A minibinder for a DUF2867 domain-containing protein

A lone tyrosine stands out on this patch of the target, the only aromatic residue in a mostly helical site of small and aliphatic side chains edged by arginines. The target is a DUF2867 domain-containing protein from Actinomycetota, possibly just one domain of it, and we start from a helical minibinder of 94 residues.

Target: MPAIVQEREVPAHITAAGAMDRPDYVDLFTVVAGQAPGRSPEEWARTALSGAGVGGQILWRIVLGLRLEPSPDAIGGWTIGDRTPTWIRLEADSWLLRAHVVFSLDDERLSVATIIRYERPFAALVWSLASVVHRRAMPYLLSRAVAKLSEGSER

Starting binder: DLIEALENADFENREETKEFLREEGEKLGVSEEAVERGLEIVDLFFDAESEEEIEEAEEAFEEAYEEYGGSLNNALFFFFLVYFYFDFLERRRQ

Modelled complex:
């Protein structure tokens, strides 16, 4: 049984946390095996994004054109839009599209939603290709994050 | 189409990965030079035995993209390498 599954439906509270008007694309990946108890949404986000490497930089910055600038108010260049004890929303945009990513905890179970709005007609084509890589990358990033966070169960 | 081609590729096998990239590069009209560089990057990942060698392969990948990724067709070709990259890393973790 795979440790990371893509869900068909997105819970309303995650959609609300996404804070995107009229999104064009949404997906959700959930960690269903493996645990990292006591970890905050921010810890999950930092750990998952740290695994993206050169592939993530090419996809986000080059293919999608996202403006990712490191700062104290960012994780991996993604701007922190809002956070609570149970979720964090990351935001980025480009000339093509706007992307929000929500790392959400429900009883220590992590789900990650990716929410896209197209700002140009061409964005649909670009994202249709990029989303194939995105859906391959998410199981890797989340599996890695589970392993790293469970190894360092201490704060 | 491109999505179906990616889903049918056997990226676990080095030679099938390289054959896929050659075929898709030809379809996209990518130069032989850019295709050969992509194949070298695949070999670097498959040959890597340590985290340091993985990092070297990643650096080579970044350099190749900076050199060749400026045209649309080359960028699409290197997009296949990004898919391979994540597929490879997931398999290596398992």
């Amino acid at each position: 049984m795979p440790a990371i599954v893509q869900e068909r439906e997105v819970p309303a509270h995650i959609t609300a946390a996404g804070a995107m008007d009229r999104p064009d694309y949404v997906d959700l990946f959930t960690v269903v095996a493996g645990q990292a108890p006591g970890r905050s949404p921010e810890e999950w986000a930092r750990t998952a994004l740290s695994g993206a490497g050169v592939g993530g930089q090419i996809l986000w910055r080059i293919v999608l054109g996202l403006r990712l600038e490191p700062s104290p108010d960012a994780i991996g260049g993604w701007t922190i839009g809002d956070r609570t004890p149970t979720w964090i929303r990351l935001e980025a945009d480009s000339w093509l599209l706007r992307a929000h990513v929500v790392f959400s905890l429900d009883d220590e179970r992590l789900s990650v939603a990716t929410i896209i709005r197209y700002e140009r007609p061409f964005a649909a084509l670009v994202w249709s290709l990029a989303s194939v890589v995105h859906r391959r990358a998410m199981p890797y990033l989340l599996s890695r994050a589970v392993a790293k966070l469970s190894e360092g169960s201490e704060r | 189409d491109l999505i179906e081609a990616l889903e049918n590729a056997d990226f676990e096998n080095r030679e099938e990965t390289k054959e896929f990239l050659r075929e898709e590069g030809e379809k996209l009209g990518v130069s032989e030079e850019a295709v050969e560089r992509g194949l070298e990057i695949v070999d670097l990942f498959f040959d890597a035995e340590s985290e340091e060698e993985i990092e070297e392969a990643e650096e080579a990948f970044e350099e190749a993209y900076e050199e060749y990724g400026g045209s649309l067709n080359n960028a699409l070709f290197f997009f296949f390498l990004v898919y391979f990259y994540f597929d490879f890393l997931e398999r290596r973790r398992q």

Every structure and outcome here is computed, so statements about binding describe the predicted quality of an interface, with no experiment behind them.

That tyrosine is the target's Y140. The binder's fifth helix runs past it and past the target's R136 and V133, while the fourth helix covers the target's V54, I58 and I62. Each variant is built on the best design so far, the current lead, and every mutation is in the binder.

1. We begin with Y65F, where the tyrosine lies against the target's I58 and I62. Set against the starting design, this variant is predicted to be an equivalent binder, and we leave it aside. Phenylalanine touches the same isoleucines, suggesting that the ring makes the contact without the hydroxyl's help.

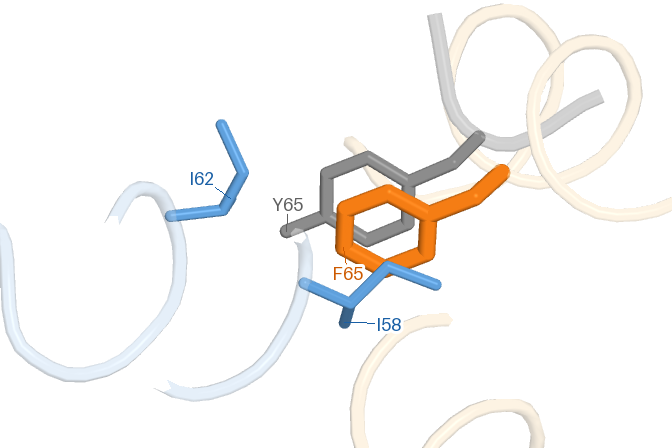
Y65F beside the target's I58 and I62, with the old side chain gray, the new one orange and target residues blue, as in all the close-ups. Only one of the repeated predictions is pictured each time, with dashes for its possible hydrogen bonds; the discussion ignores those that don't recur across predictions.

2. E90Y replaces a glutamate that rests on the target's R136 and Y140. It improves predicted binding and becomes the current lead. The tyrosine gives up R136, keeps Y140 and reaches P139 and S143 of the target. A broad ring probably covers this proline and tyrosine surface better than a carboxylate does.

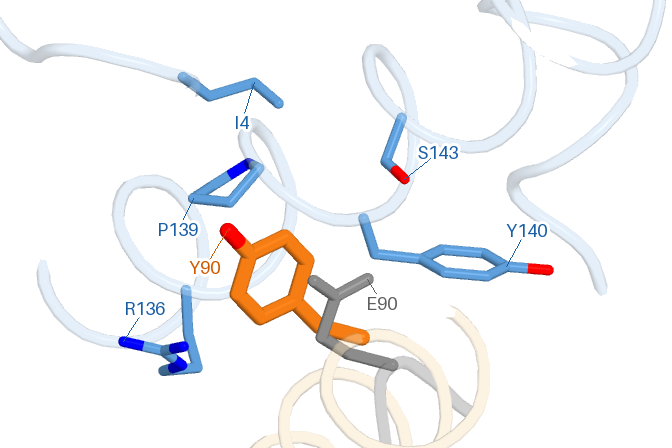
E90Y with the target's I4, R136, P139, Y140 and S143.

3. F61E changes a ring that sits on the target's V54 and I58. Computed affinity falls sharply. The glutamate makes no lasting contact, the binder's Y85 loses V54 too, and its R93 comes near the like-charged R144 of the target. A charged group is likely a poor cover for these greasy side chains.

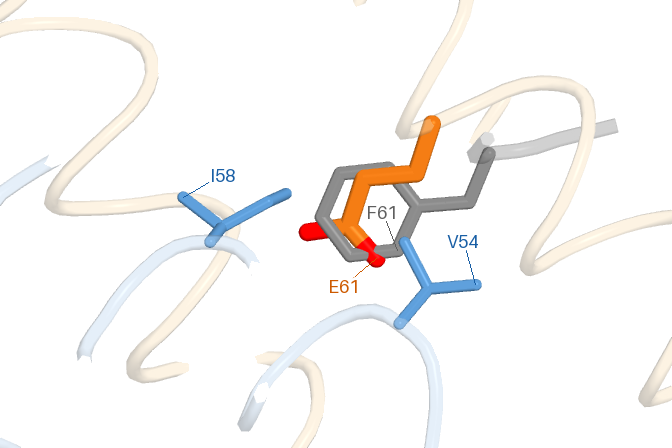
F61E with the target's V54 and I58.

4. E62D shortens a glutamate that leans on the target's V54. The prediction is a decline from the current lead. Aspartate still touches V54, and the binder's Y83 even gains a hydrogen bond to the target's R136, so the contacts do not explain it. Aspartate's lower helix propensity may contribute.

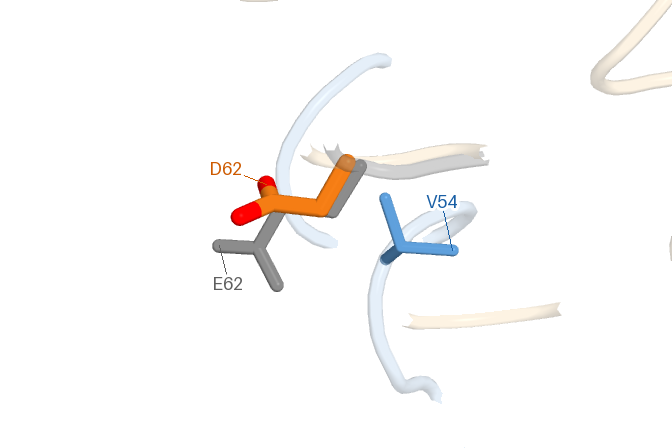
E62D next to the target's V54.

5. Next come I3M, F61S and V82T together. On the target, I3 touches S128, L129 and V132, F61 touches V54 and I58, and V82 touches G55 and I58. What the trio does is greatly reduce predicted binding. No reliable bound arrangement emerges. Making two hydrophobic contacts polar is a plausible cause, but we cannot single out one mutation.

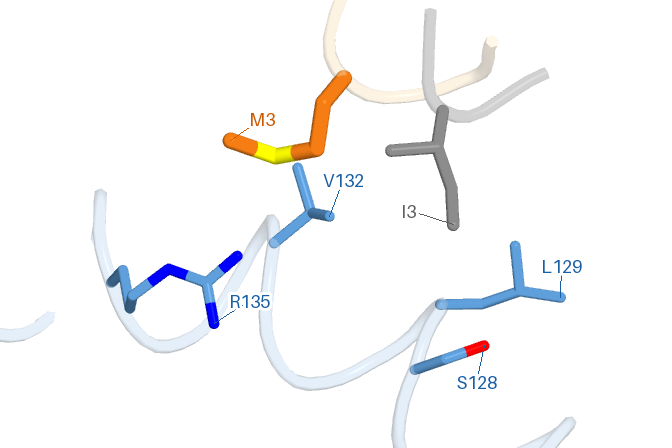
I3M with the target's S128, L129, V132 and R135.

6. D87T replaces the aspartate that forms a salt bridge with the target's R136. The variant is predicted to be a far weaker binder than the current lead. Its placement on the target becomes uncertain. Neutral threonine cannot supply the charge pair, which may help hold the fifth helix in position.

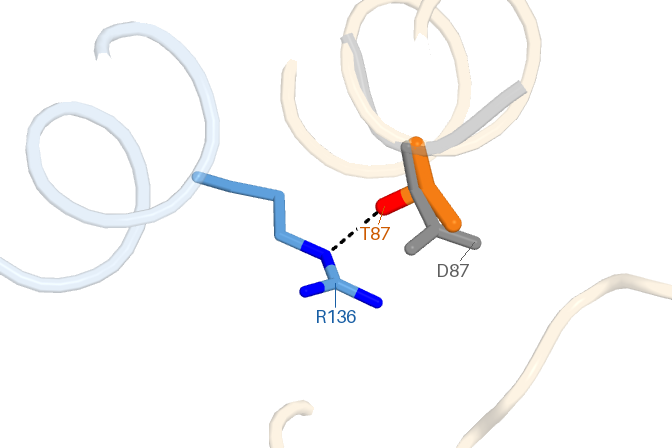
D87T beside the target's R136.

7. Y65L returns to the tyrosine over the target's I58 and I62. It weakens modelled binding. Leucine still reaches both residues, but since phenylalanine was tolerated, we can infer that a flat ring fits here better than a smaller, branched side chain.

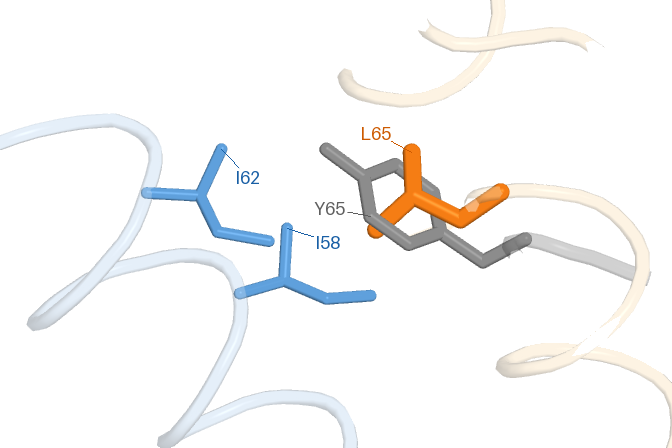
Y65L with the target's I58 and I62.

8. Y85F takes the hydroxyl off a tyrosine that meets the target's V54 and G55. Predicted affinity drops steeply. Phenylalanine keeps G55 but loses V54. The hydroxyl may help seat the ring, although that lost contact hardly accounts for so large an effect.

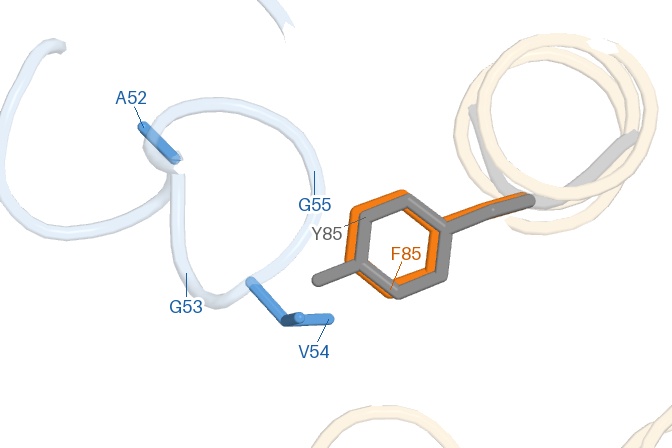
Y85F with the target's A52, G53, V54 and G55.

9. F79N swaps out a ring lying across the target's L129, A130 and V133. The computed result is a step down from the current lead. Asparagine only grazes those residues, along with the target's L59 and V63, and the binder's Y90 loses the target's S143. A small amide probably leaves this hydrophobic patch underfilled.

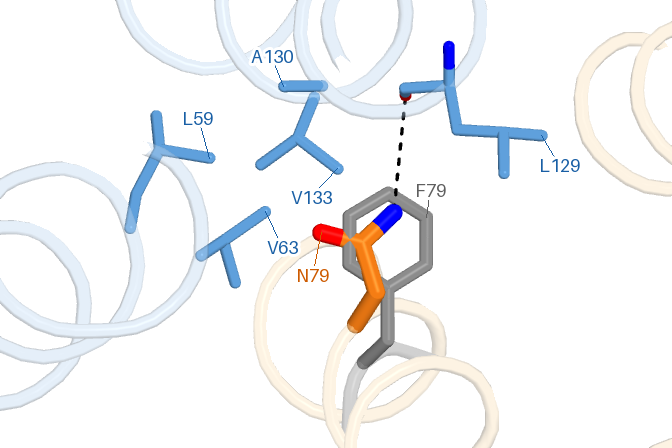
F79N among the target's L59, V63, L129, A130 and V133.

10. E4S, I41V and F77L alter the first, third and fifth helices, at positions with no steady hold on the target. Together they boost predicted binding, and all three go into the current lead. The new residues make no steady contact either, and the binder's F79 loses the target's A130. The contacts leave the gain unexplained; it may arise within the binder's own fold.

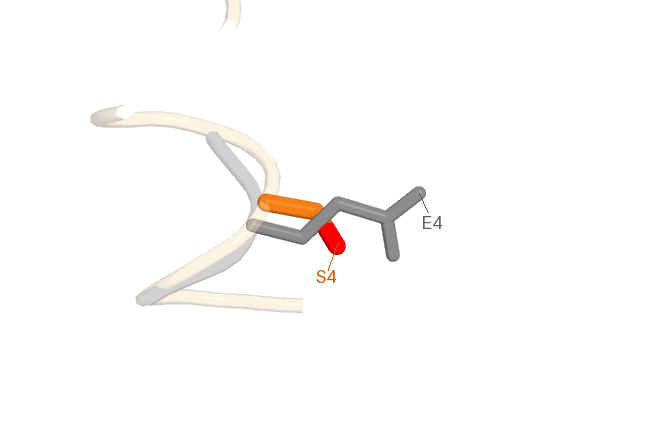
E4S, with no target residue close enough to be drawn.

11. R93L replaces an arginine lying against the target's Y140 and R144. This variant is predicted to be a stronger binder, and it takes over as the current lead. Leucine keeps both partners and adds the target's M1 and S143, while the binder's I3 slips off the target's L129. The likely benefit is nonpolar packing without a positive charge beside R144.

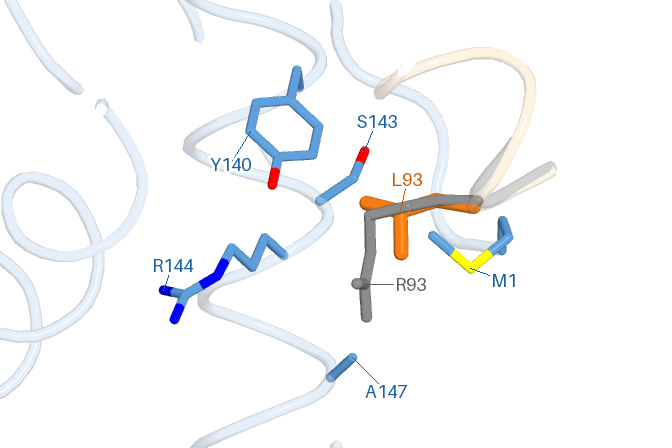
R93L with the target's M1, Y140, S143, R144 and A147.

12. A75Q lengthens an alanine that has no regular partner on the target. It has essentially no effect on predicted binding and is not kept. Glutamine just brushes the target's I62, probably too lightly to matter.

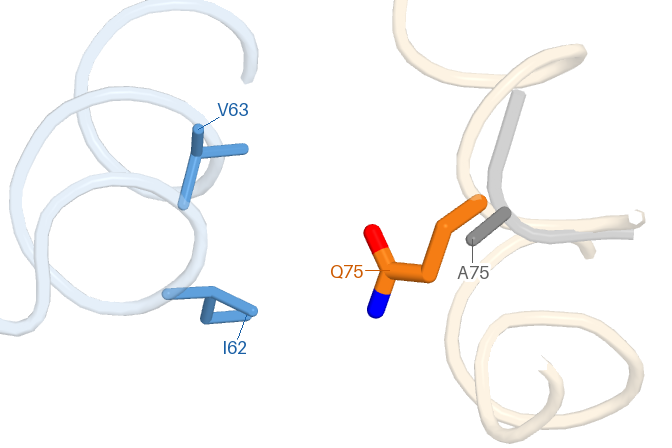
A75Q near the target's I62 and V63.

13. We try F61E on the present background, where the ring still covers the target's V54 and I58. It decreases computed affinity. The glutamate only skims those residues, and the binder's F86 loses the target's G56. The penalty is smaller than before, but both results suggest that this spot needs a nonpolar face.

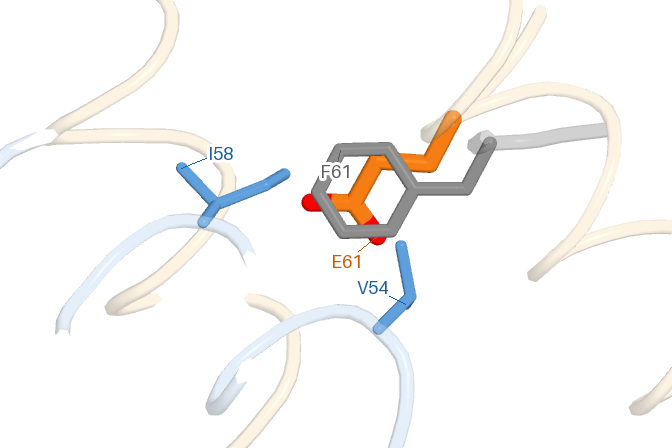
F61E alongside the target's V54 and I58.

14. F86N changes the ring nestled among the target's A52, G55, G56, V133, A137 and Y140. The prediction is a severe decline from the current lead. The binder no longer settles into a dependable position. Glycines and alanines leave room for a large side chain, and asparagine is presumably too small and polar to fill it.

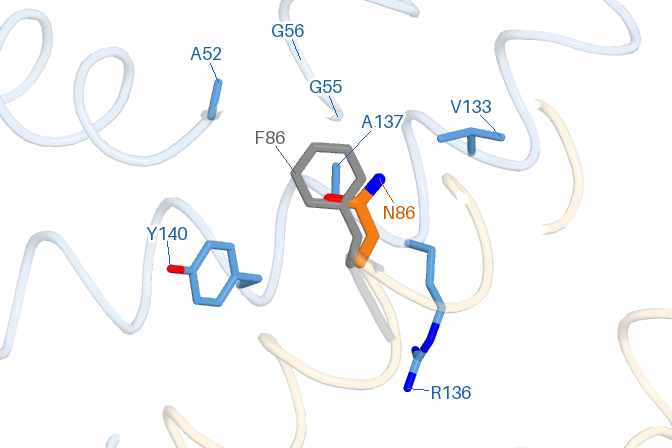
F86N, laid onto the earlier design's pose, with the target's A52, G55, G56, V133, R136, A137 and Y140.

15. Now we combine I3L, Y90D and L93Y. On the target, I3 touches V132, Y90 covers P139, Y140 and S143, and L93 meets M1, Y140, S143 and R144. The combination reduces predicted binding. L3 adds L129 and D90 gains a salt bridge to R136, but D90 gives up P139 and S143, and Y93 keeps only Y140. The binder's R91 also approaches the like-charged R136. Lost packing may outweigh the new charge pair, though the effects cannot be separated.

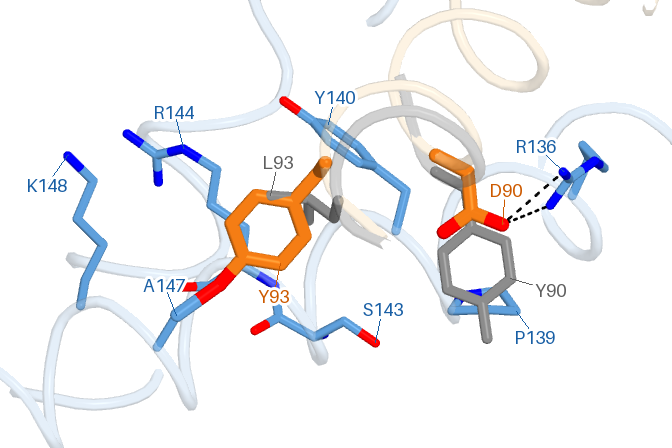
Y90D and L93Y with the target's R136, P139, Y140, S143, R144, A147 and K148.

16. L89V trims a leucine that presses on the target's Y140. Against the current lead, the variant is expected to be a much weaker binder. No trustworthy complex is predicted. Valine is shorter and less at home in a helix, and either property could undermine the contact.

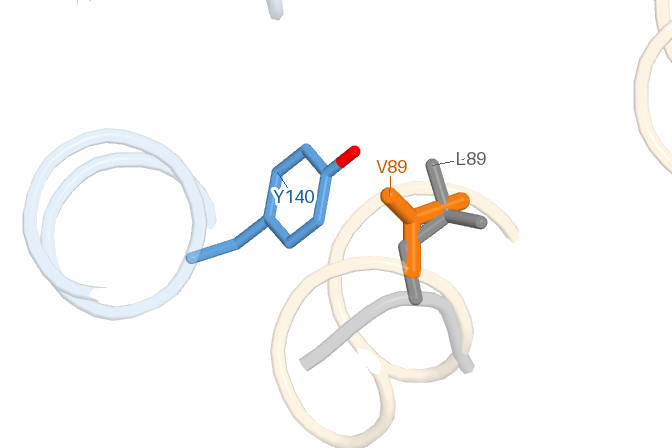
L89V, laid onto the earlier design's pose, beside the target's Y140.

17. L6Q, F61Y and F86Y arrive together. L6 grazes the target's V132, F61 covers its V54 and I58, and F86 fills the hollow between its G55 and Y140. The set weakens predicted binding. Q6 remains peripheral, Y61 keeps both partners, and Y86 hydrogen-bonds to the backbone of the target's A52 and G56. Burying polar groups may cost more than those bonds return, but no single mutation can be blamed.

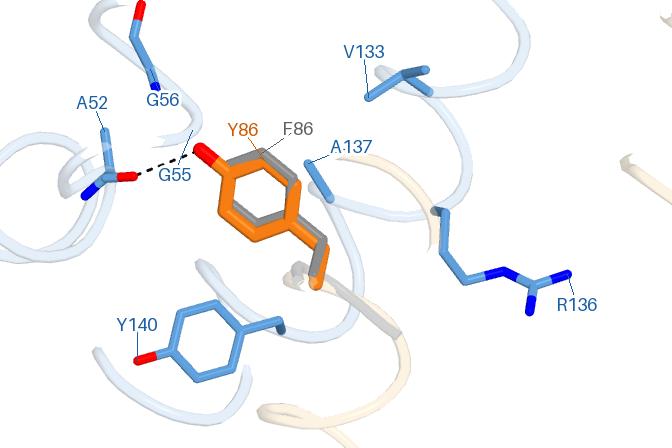
F86Y with the target's A52, G55, G56, V133, R136, A137 and Y140.

18. We revisit Y65F, with the tyrosine still on the target's I58 and I62. Here it increases predicted affinity and is kept. Phenylalanine holds the same partners, and the binder's I3 regains the target's L129. A purely nonpolar ring may suit the isoleucines, but the same mutation was neutral earlier, so the benefit seems to depend on the background.

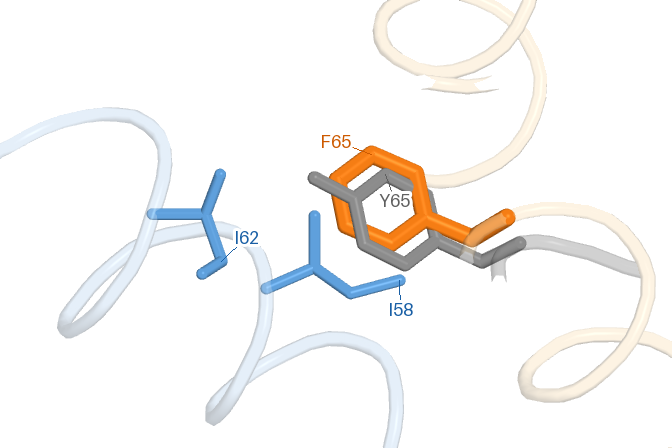
Y65F against the target's I58 and I62.

That variant is the best overall. It carries E4S, I41V, Y65F, F77L, E90Y and R93L, and is predicted to bind far better than the starting design, with a confidently modelled interface.

Final binder: DLISALENADFENREETKEFLREEGEKLGVSEEAVERGLEVVDLFFDAESEEEIEEAEEAFEEAFEEYGGSLNNALLFFFLVYFYFDFLYRRLQ

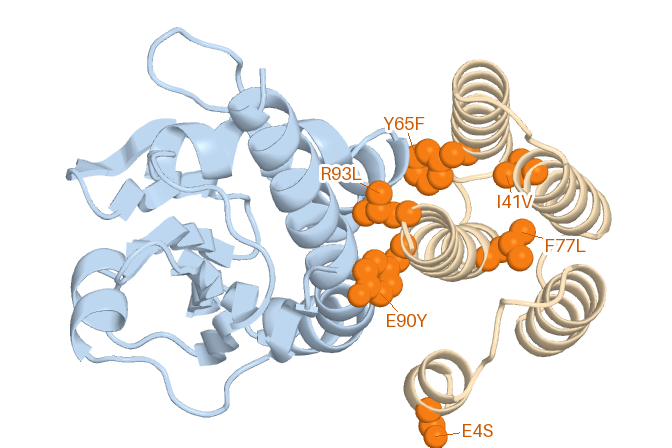
The whole final complex, with the target pale blue, the binder pale orange and side chains that differ from the start as orange spheres.

So what does this target want? The predictions favor a large nonpolar ring at binder position 86, in the hollow beside the target's Y140, with L89, Y90 and L93 gathered around that tyrosine. They favor an aspartate at 87 to pair with the target's R136. Over the target's V54, I58 and I62, they favor rings at binder positions 61 and 65, supported by E62 and Y85, and they favor another ring at 79 against the target's L129 and V133.

They disfavor small polar or charged replacements for those rings, shorter side chains at 62 and 89, loss of the hydroxyl at 85, and probably a positive charge facing the target's R144. Extra hydrogen bonds and salt bridges do not by themselves ensure better predicted binding. The favored design keeps its charge pair with R136 and covers the surrounding nonpolar surface closely.